# Two Helices on a Methyltransferase Domain: Worked Variants of a 65-Residue Minibinder

The target is a methyltransferase domain-containing protein from Paracoccaceae; enzymes of this family transfer methyl groups.

Target sequence: MRRLSLLPSRRITSEPAVRSLYARAALGWQAGIERIGYTEAYNNLARHALEAAPLDQAAQVLDAGAGTGALSTAFARNTPFHCSYDLLDLSPEMLAQATTAVSANTRQITGAIGTATLPHQSYDRVLCGHVIEHCADAQAALNWLFDHLKPGGQAIFAISKPHWCTALLRWKYGNAAFTPAVVDQMLTIAGFTNITILPHPSGPPSRLSCGYLATRAF

Starting minibinder sequence: MKLTPEEEREARRAVLIVMLKLAKKLFINHIRRKVKDGTLSDEEFEDELFIFDTVAELLIKEIGQ

Modelled complex:
């Protein structure tokens, strides 16, 4: 029993058959969660992010833990600029879906937050939707994301918060959930500034997660 | 007499469905009380119900595989 919640990511990365099973289960749960209104929540988050830090030209965007590409899709829809999207995920199956969903100018990167080899300080925007919950070391993941953002760049997060549903996911998969106060602390420790807590405005997402904007200072 | 793997899955699925139907009735009563005491709005009640139904659907789908 104790083993079930501690090391799901290590087992998945060490065995191709286990990796495929985890990816398939993750796809089913991700699709189910997205049906509960995250399309609208991500659109609202992207709109506020671009209002707070408007683009004046096409940007380099990292989508860290891209999943189905929902957050990149929302970001692309809220700007007239045709940005370039580096889509990072452990699952090639998820990247295939994300590439289909996001507009042109995508590049697929199979890898993990914290270990993928990407250029430091190279992205104008970093997107990270419901990924920190899966990381063995959430603080290290946020530090890594900060290191890849350009000075003056903006990071955009959606992160699960405590709820009976997120507690069930912790029981089944070992997923974490973080209060907005804890997220604010972790972002500050990682070096982010101008941190804005953006609760989702309505619907099931407002019960389950919270949005965040953060900046890497010049 | 032992069940085959398929029969065992069907039995667990059937038990899960019955348990989820009962759990939903108890959950609705619990959340309805929170609306009456002002802890939740009517909109939040509907959100919690939708989350419950989504989770139940996913649990049933997962055990049937």
């Amino acid at each position: 029993m104790r083993r079930l919640s501690l090391l799901p990511s290590r087992r998945i990365t060490s065995e191709p058959a286990v990796r495929s099973l985890y990816a398939r289960a993750a796809l089913g749960w991700q699709a189910g969660i997205e049906r509960i209104g995250y399309t609208e929540a991500y659109n609202n988050l992207a709109r506020h992010a671009l209002e707070a830090a408007p683009l004046d030209q096409a940007a380099q965007v990292l989508d860290a833990g891209a999943g189905t590409g929902a957050l990149s899709t929302a970001f692309a829809r809220n700007t007239p600029f045709h940005c370039s999207y580096d889509l990072l995920d452990l699952s090639p199956e998820m990247l295939a879906q994300a590439t289909t969903a996001v507009s042109a100018n995508t590049r697929q990167i199979t890898g993990a937050i914290g270990t993928a080899t990407l250029p430091h300080q190279s992205y104008d925007r970093v997107l990270c939707g419901h990924v920190i919950e899966h990381c063995a070391d959430a603080q290290a993941a946020l530090n890594w994301l900060f290191d890849h953002l350009k000075p003056g760049g903006q990071a955009i997060f959606a992160i699960s918060k405590p709820h009976w549903c997120t507690a069930l996911l912790r029981w089944k998969y070992g997923n974490a959930a973080f209060t907005p106060a804890v997220v604010d602390q972790m972002l500050t420790i990682a070096g982010f500034t101008n941190i804005t807590i953006l609760p989702h405005p309505s619907g099931p997402p407002s019960r389950l997660s919270c949005g965040y904007l953060a900046t890497r200072a010049f | 007499m032992k069940l085959t793997p398929e029969e065992e899955r069907e039995a667990r699925r059937a038990v899960l469905i019955v348990m989820l139907k009962l759990a939903k009735k108890l959950f609705i009563n619990h959340i309805r009380r929170k609306v009456k005491d002002g802890t939740l709005s009517d909109e939040e009640f509907e959100d919690e119900l939708f989350i419950f139904d989504t989770v139940a659907e996913l649990l049933i789908k997962e055990i049937g595989q």

Every structure and every binding outcome below is a computed prediction; none is a laboratory measurement.

The starting design places two helices against the target. From the first helix, the binder's Phe27 contacts the target's Trp164. The second helix supplies most of the remaining interface. Its Ile51 sits among the target's His163, Trp164, Cys165, Pro204, Arg207 and Leu208, while Phe50 rests on Ile36 and Pro204. Phe52 and Val55 also contact Trp164, and Leu58 and Leu59 meet Trp29. Acidic side chains ring this apolar core: Glu44 and Glu48 pair with Arg207, Glu57 with Arg35, and Glu62 with Lys172.

Each variant below carries its replacements on the running best, which at first is the starting design.

## 1. Histidine at 43, phenylalanine at 51

The second helix receives histidine in place of Glu43 and phenylalanine in place of Ile51. How does the pair fare?

Result: The variant is far inferior by the score, and the starting design remains the running best. Glu43 only grazes the target's Ser202 and Gly203, whereas Ile51 touches six target residues, from His163 to Leu208. The variant's placement is too uncertain for its new contacts to be read. Phenylalanine is bulkier than isoleucine and may not fit the same pocket, though the histidine cannot be excluded as a cause.

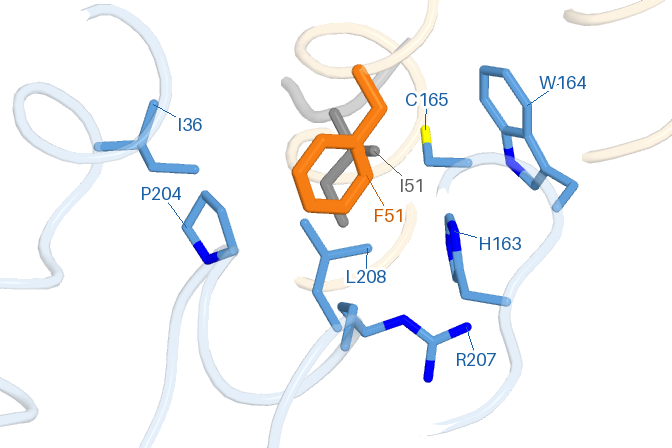
Phenylalanine in place of Ile51, with the old side chain gray, the new one orange and the target's residues, including His163, Trp164, Pro204 and Arg207, blue. Only one of the repeated predictions is pictured each time, with dashes for its possible hydrogen bonds; the text goes by what most predictions agree on, which may be fewer bonds.

## 2. Glutamate at 15 and 24

The first helix receives glutamate in place of both Val15 and Lys24. What do two new acidic residues do?

Result: This variant is superior by the score and becomes the running best. Neither position holds a steady contact with the target before or after the change, so direct contacts do not explain the gain. The changes appear elsewhere: the binder's Met19 now rests on the target's Leu168, Trp171 and Lys172, while Glu44 and Glu48 lose their salt bridges with Arg207, and Leu59 loses Lys172. The two replacements were made together, so neither can be credited alone.

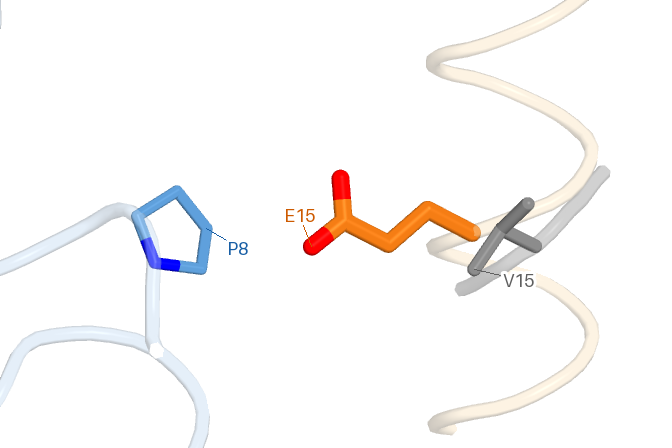
Glutamate in place of Val15, with the old binder laid onto the new pose and the target's Pro8 drawn.

## 3. Lysine at 16, leucine at 62

Lysine now stands in place of Leu16 on the first helix, and leucine in place of Glu62 on the second. Does exchanging the two kinds of side chain help?

Result: The change is computed to be unfavorable, and the running best stays. Leu16 makes slight contact with the target's Lys172, and Glu62 makes slight contact with Tyr173; both contacts vanish as the binder shifts. Lysine brings a positive charge toward Lys172, and leucine removes a negative one from the same area, so poorer charge matching is a plausible reason. The shares of the two replacements remain unknown.

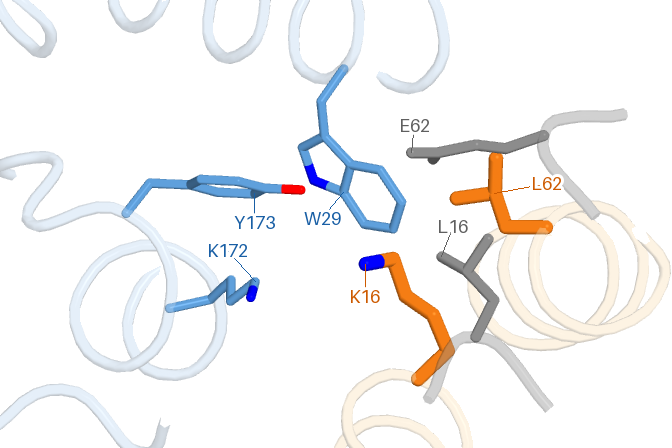
Lysine in place of Leu16 and leucine in place of Glu62, near the target's Trp29, Lys172 and Tyr173.

## 4. Isoleucine at 30, phenylalanine at 59

One replacement falls on each helix: isoleucine in place of His30, and phenylalanine in place of Leu59. Is the larger apolar side chain at 59 worth having?

Result: The variant is inferior by the score, so the running best is kept. Phe59 does gain contacts with the target's Leu168 and Lys172, where Leu59 had none that were steady. Yet His30 gives up Trp164 when it becomes isoleucine, and Met19 loses Leu168, Trp171 and Lys172 as the pose shifts. Salt bridges from Glu44 and Glu48 to Arg207 return, as does a hydrogen bond between Glu62 and Tyr173. The new contacts apparently do not repay the lost ones.

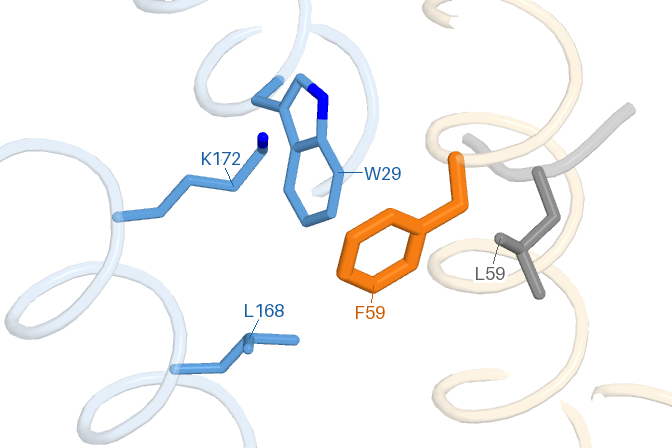
Phenylalanine in place of Leu59, with the old binder laid onto the new pose near the target's Trp29, Leu168 and Lys172.

## 5. Isoleucine at 23, phenylalanine at 47

Isoleucine goes in place of Ala23 on the first helix, phenylalanine in place of Asp47 on the second. Can both sites take a larger apolar group?

Result: This pair is computed to be strongly unfavorable, and the running best is unchanged. Ala23 lies lightly against the target's Trp164 and Leu168. Asp47 touches Gly203, Pro204 and Arg207, and forms a salt bridge with Arg207. No dependable pose emerges for the variant. Phenylalanine cannot keep that charge pairing, which may account for part of the loss; the extra bulk at 23 is another candidate.

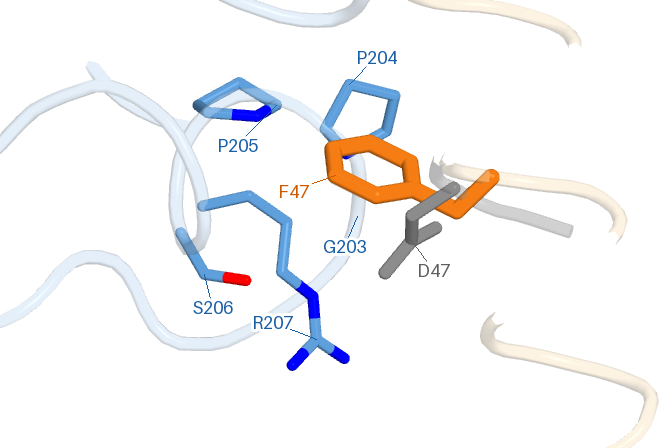
Phenylalanine in place of Asp47, with the variant laid onto the earlier design's pose near the target's Gly203, Pro204 and Arg207.

## 6. Threonine at 55, isoleucine at 59

Two modest replacements fall on the second helix: threonine in place of Val55 and isoleucine in place of Leu59. Do such small changes matter?

Result: They do; the variant is superior by the score and becomes the running best. Position 55 rests on the target's Trp29 both before and after. Position 59 changes more: Leu59 had no steady contact, while Ile59 lies against Trp29. That added apolar contact is a reasonable explanation, but the threonine arrived at the same time and may contribute.

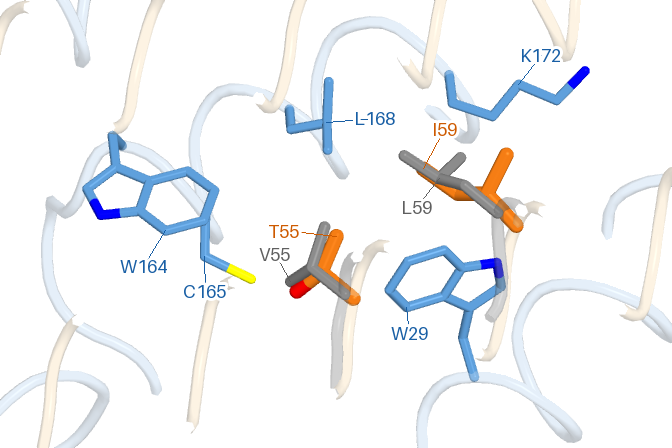
Threonine in place of Val55 and isoleucine in place of Leu59, near the target's Trp29, Trp164, Leu168 and Lys172.

## 7. Phenylalanine at 26, valine at 54

The first helix takes phenylalanine in place of Leu26, and the second takes valine in place of Thr54. Are these apolar replacements tolerated?

Result: The variant is far inferior by the score, leaving the running best in place. Leu26 reaches the target's Leu4, Leu7, Trp164 and Leu168, while Thr54 touches only Ile36. The modelled complex is no longer reliable enough to show what replaces those contacts. Phenylalanine may be too large for the space leucine fills, although the pairing leaves valine's effect unresolved.

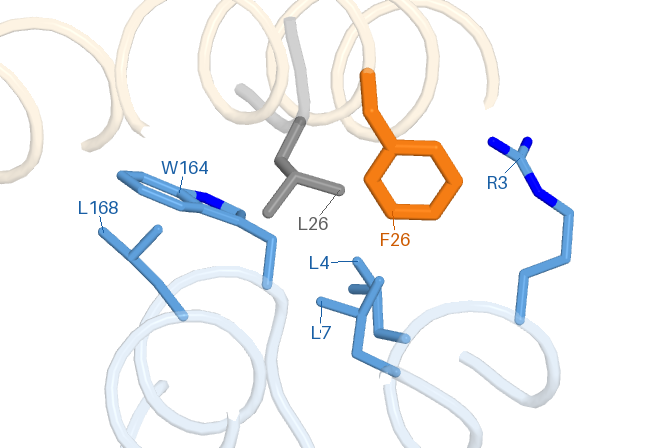
Phenylalanine in place of Leu26, with the variant laid onto the earlier design's pose near the target's Leu4, Leu7, Trp164 and Leu168.

## 8. Aspartate at 15, tryptophan at 50

Aspartate replaces Glu15, keeping the charge on a shorter side chain, and tryptophan stands in place of Phe50, keeping an aromatic ring of larger size. Is that similarity enough?

Result: No; the pair is computed to be highly unfavorable, and the running best holds. In that design Glu15 forms salt bridges with the target's Arg10 and Lys172 and a hydrogen bond with Tyr22. Phe50 rests on Ile36 and Pro204. The variant yields no trustworthy pose. Aspartate may be too short to serve those partners, and tryptophan may be too large for its site, but the two effects cannot be separated.

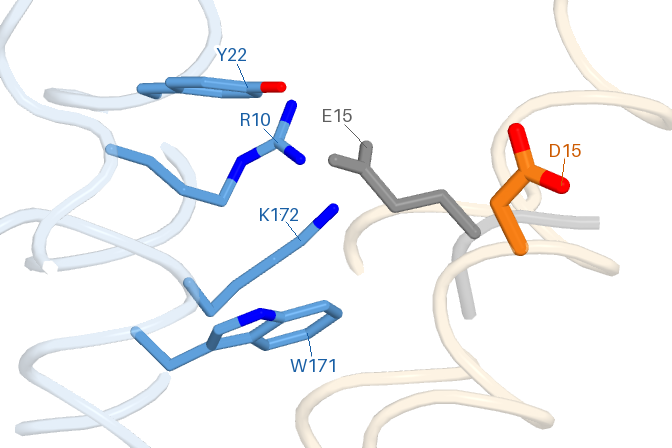
Aspartate in place of Glu15, with the variant laid onto the earlier design's pose near the target's Arg10, Tyr22 and Lys172.

## 9. Lysine at 26, tryptophan at 52

Here lysine goes in place of Leu26 and tryptophan in place of Phe52. What follows from a charge on one helix and a larger ring on the other?

Result: The variant is far inferior by the score; the running best stands. This time the new contacts can be read. Lys26 keeps the target's Trp164 but loses Leu4, Leu7 and Leu168. Trp52 touches Trp164, just as Phe52 does. The pose also shifts, and Glu15 loses its salt bridge with Arg10. A charged lysine suits apolar leucines poorly, which probably explains much of the damage.

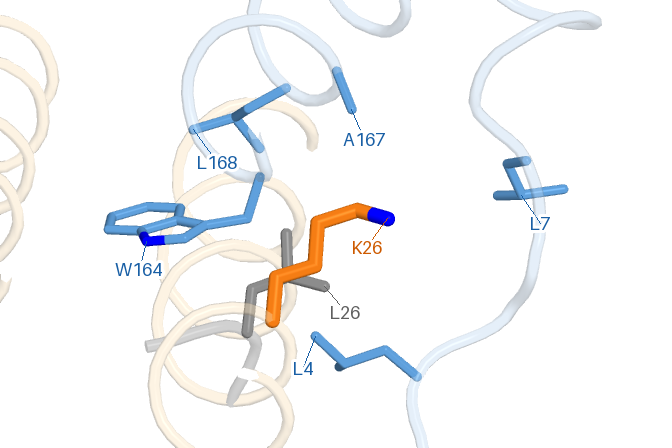
Lysine in place of Leu26, near the target's Leu4, Leu7, Trp164 and Leu168.

## 10. Leucine at 19, glutamine at 44

Leucine now takes the place of Met19, and glutamine the place of Glu44. Does either subtle replacement pass unnoticed?

Result: Together they are computed to be strongly unfavorable, so the running best remains. Met19 touches the target's Trp29, Leu168, Trp171 and Lys172, and Glu44 lies against Arg207. The variant's pose is not dependable. Glutamine removes a negative charge beside an arginine, and leucine has a different shape from methionine; either could be at fault.

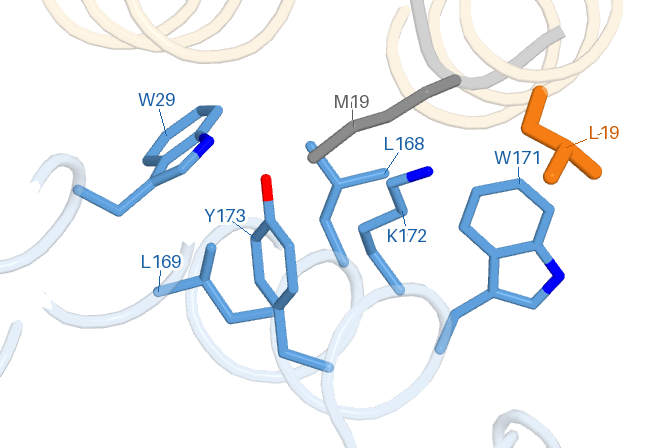
Leucine in place of Met19, with the variant laid onto the earlier design's pose near the target's Trp29, Leu168, Trp171 and Lys172.

## 11. Alanine at 43, lysine at 58

Both replacements lie on the second helix: alanine in place of Glu43 and lysine in place of Leu58. Which contacts are at stake?

Result: The variant is far inferior by the score, and the running best is retained. Glu43 has only marginal contact with the target's Ser202 and Arg207, but Leu58 rests firmly on Trp29 and Gly32. The prediction does not fix where the altered binder sits. Putting a charge against Trp29 in place of an apolar side chain is the likelier problem, though alanine's part is untested.

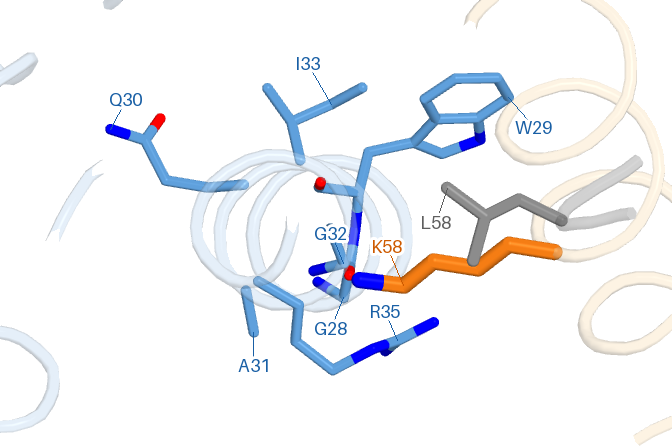
Lysine in place of Leu58, with the variant laid onto the earlier design's pose near the target's Trp29, Gly32 and Ile33.

## 12. Tyrosine at 50 and 51

Tyrosine is placed at two neighboring sites, in place of Phe50 and Ile51. Can this stretch accept hydroxyl groups?

Result: The pair is computed to be very unfavorable, and the running best does not change. Phe50 contacts the target's Ile36 and Pro204; Ile51 contacts His163, Trp164, Cys165, Pro204, Arg207 and Leu208. Confidence in the pose is lost. Tyrosine adds polarity at 50 and both bulk and polarity at 51, either of which may disturb these largely apolar contacts.

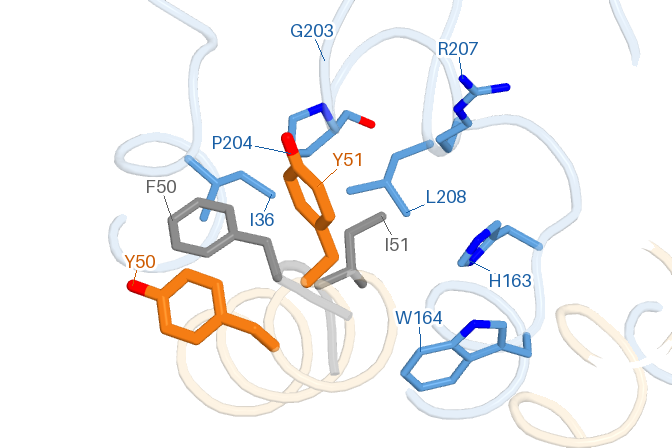
Tyrosine in place of Phe50 and Ile51, with the variant laid onto the earlier design's pose near the target's Ile36, Trp164, Pro204 and Leu208.

## 13. Tryptophan at 27, phenylalanine at 51

Tryptophan stands in place of Phe27, and phenylalanine again in place of Ile51, now on a different background from the first variant. Does the new setting matter?

Result: The outcome is again far inferior by the score, and the running best survives. Phe27 touches the target's Trp164, and Ile51 fills its six-residue site. The variant has no well-defined placement. The repeated poor outcome with phenylalanine at 51 fits the idea that the site resists added bulk, but each test had a different partner, so this remains an inference.

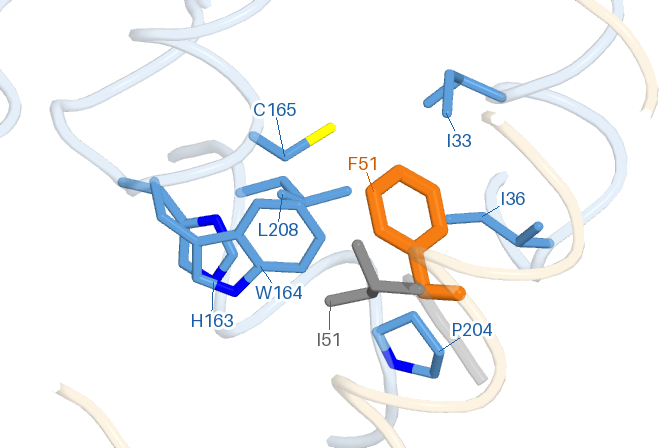
Phenylalanine in place of Ile51, with the variant laid onto the earlier design's pose near the target's Ile36, His163, Trp164 and Pro204.

## 14. Serine at 48, glutamate at 50

Serine goes in place of Glu48 and glutamate in place of Phe50. What happens when the acidic group moves two positions along?

Result: The variant is computed to be strongly unfavorable; the running best stays as it is. Glu48 hydrogen-bonds with the target's His163 and Trp164, and Phe50 lies on Ile36 and Pro204. Once more, the resulting pose cannot be trusted. A charged glutamate is a poor match for Ile36 and Pro204, while the small serine may not replace Glu48's contacts.

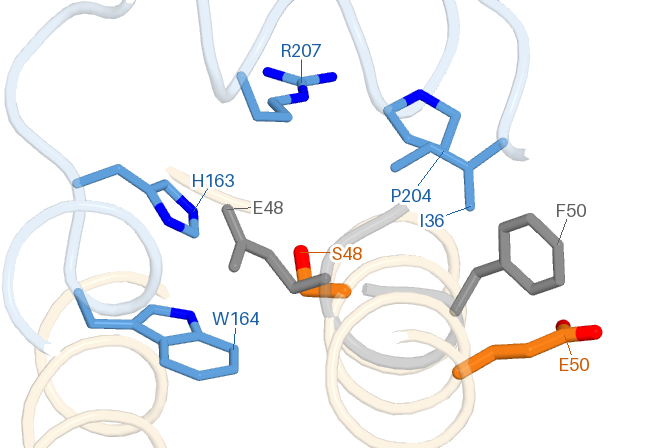
Serine in place of Glu48 and glutamate in place of Phe50, with the variant laid onto the earlier design's pose near the target's Ile36, His163, Trp164 and Pro204.

## 15. Lysine at 15, glycine at 48

Lysine takes the place of Glu15, and glycine the place of Glu48. How much depends on these two acidic residues?

Result: The variant is far inferior by the score, so the running best is kept. Glu15 pairs with the target's Arg10 and Lys172, and Glu48 hydrogen-bonds with His163 and Trp164. The model gives no firm pose. Lysine would set a positive charge near two others, a likely source of repulsion; glycine, lacking a side chain, could also contribute.

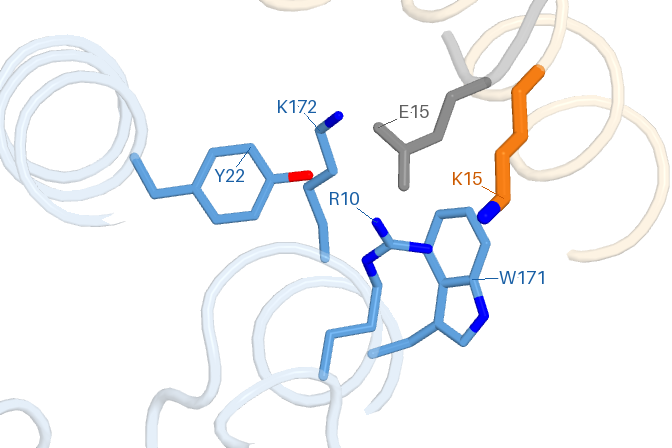
Lysine in place of Glu15, with the variant laid onto the earlier design's pose near the target's Arg10, Tyr22 and Lys172.

## The best design and what the target favors

The overall best is the variant from section 6. It carries glutamate at 15 and 24, threonine at 55 and isoleucine at 59, and is far superior to the starting design by the score.

Final minibinder sequence: MKLTPEEEREARRAELIVMLKLAEKLFINHIRRKVKDGTLSDEEFEDELFIFDTTAELIIKEIGQ

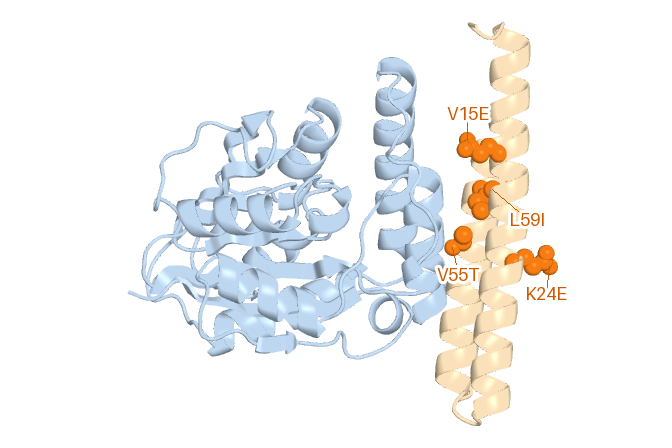
The whole final complex, with the target pale blue, the binder pale orange and the side chains that differ from the start shown as orange spheres.

The predictions favor a binder that covers the target's Trp29, Trp164 and Leu168 with apolar side chains and meets its basic residues with acidic ones. On the first helix, Leu26 seems to need an apolar side chain of moderate size: phenylalanine and lysine both accompany large losses. Met19 also looks worth keeping, though its one replacement came with another change.

On the second helix, isoleucine is the best choice seen at 51, where phenylalanine and tyrosine both fare badly. Phenylalanine is likewise preferred at 50 over tryptophan, tyrosine and glutamate. Leucine at 58 and isoleucine at 59 suit the surface around Trp29, and lysine at 58 is best avoided.

For charge, glutamate at 15 faces Arg10 and Lys172, and neither aspartate nor lysine substitutes well in the variants tried. Asp47 and Glu44 sit beside Arg207, and Glu48 beside His163 and Trp164; keeping all three is the cautious choice. Every variant paired two replacements, so these position-by-position preferences remain predictions to test singly.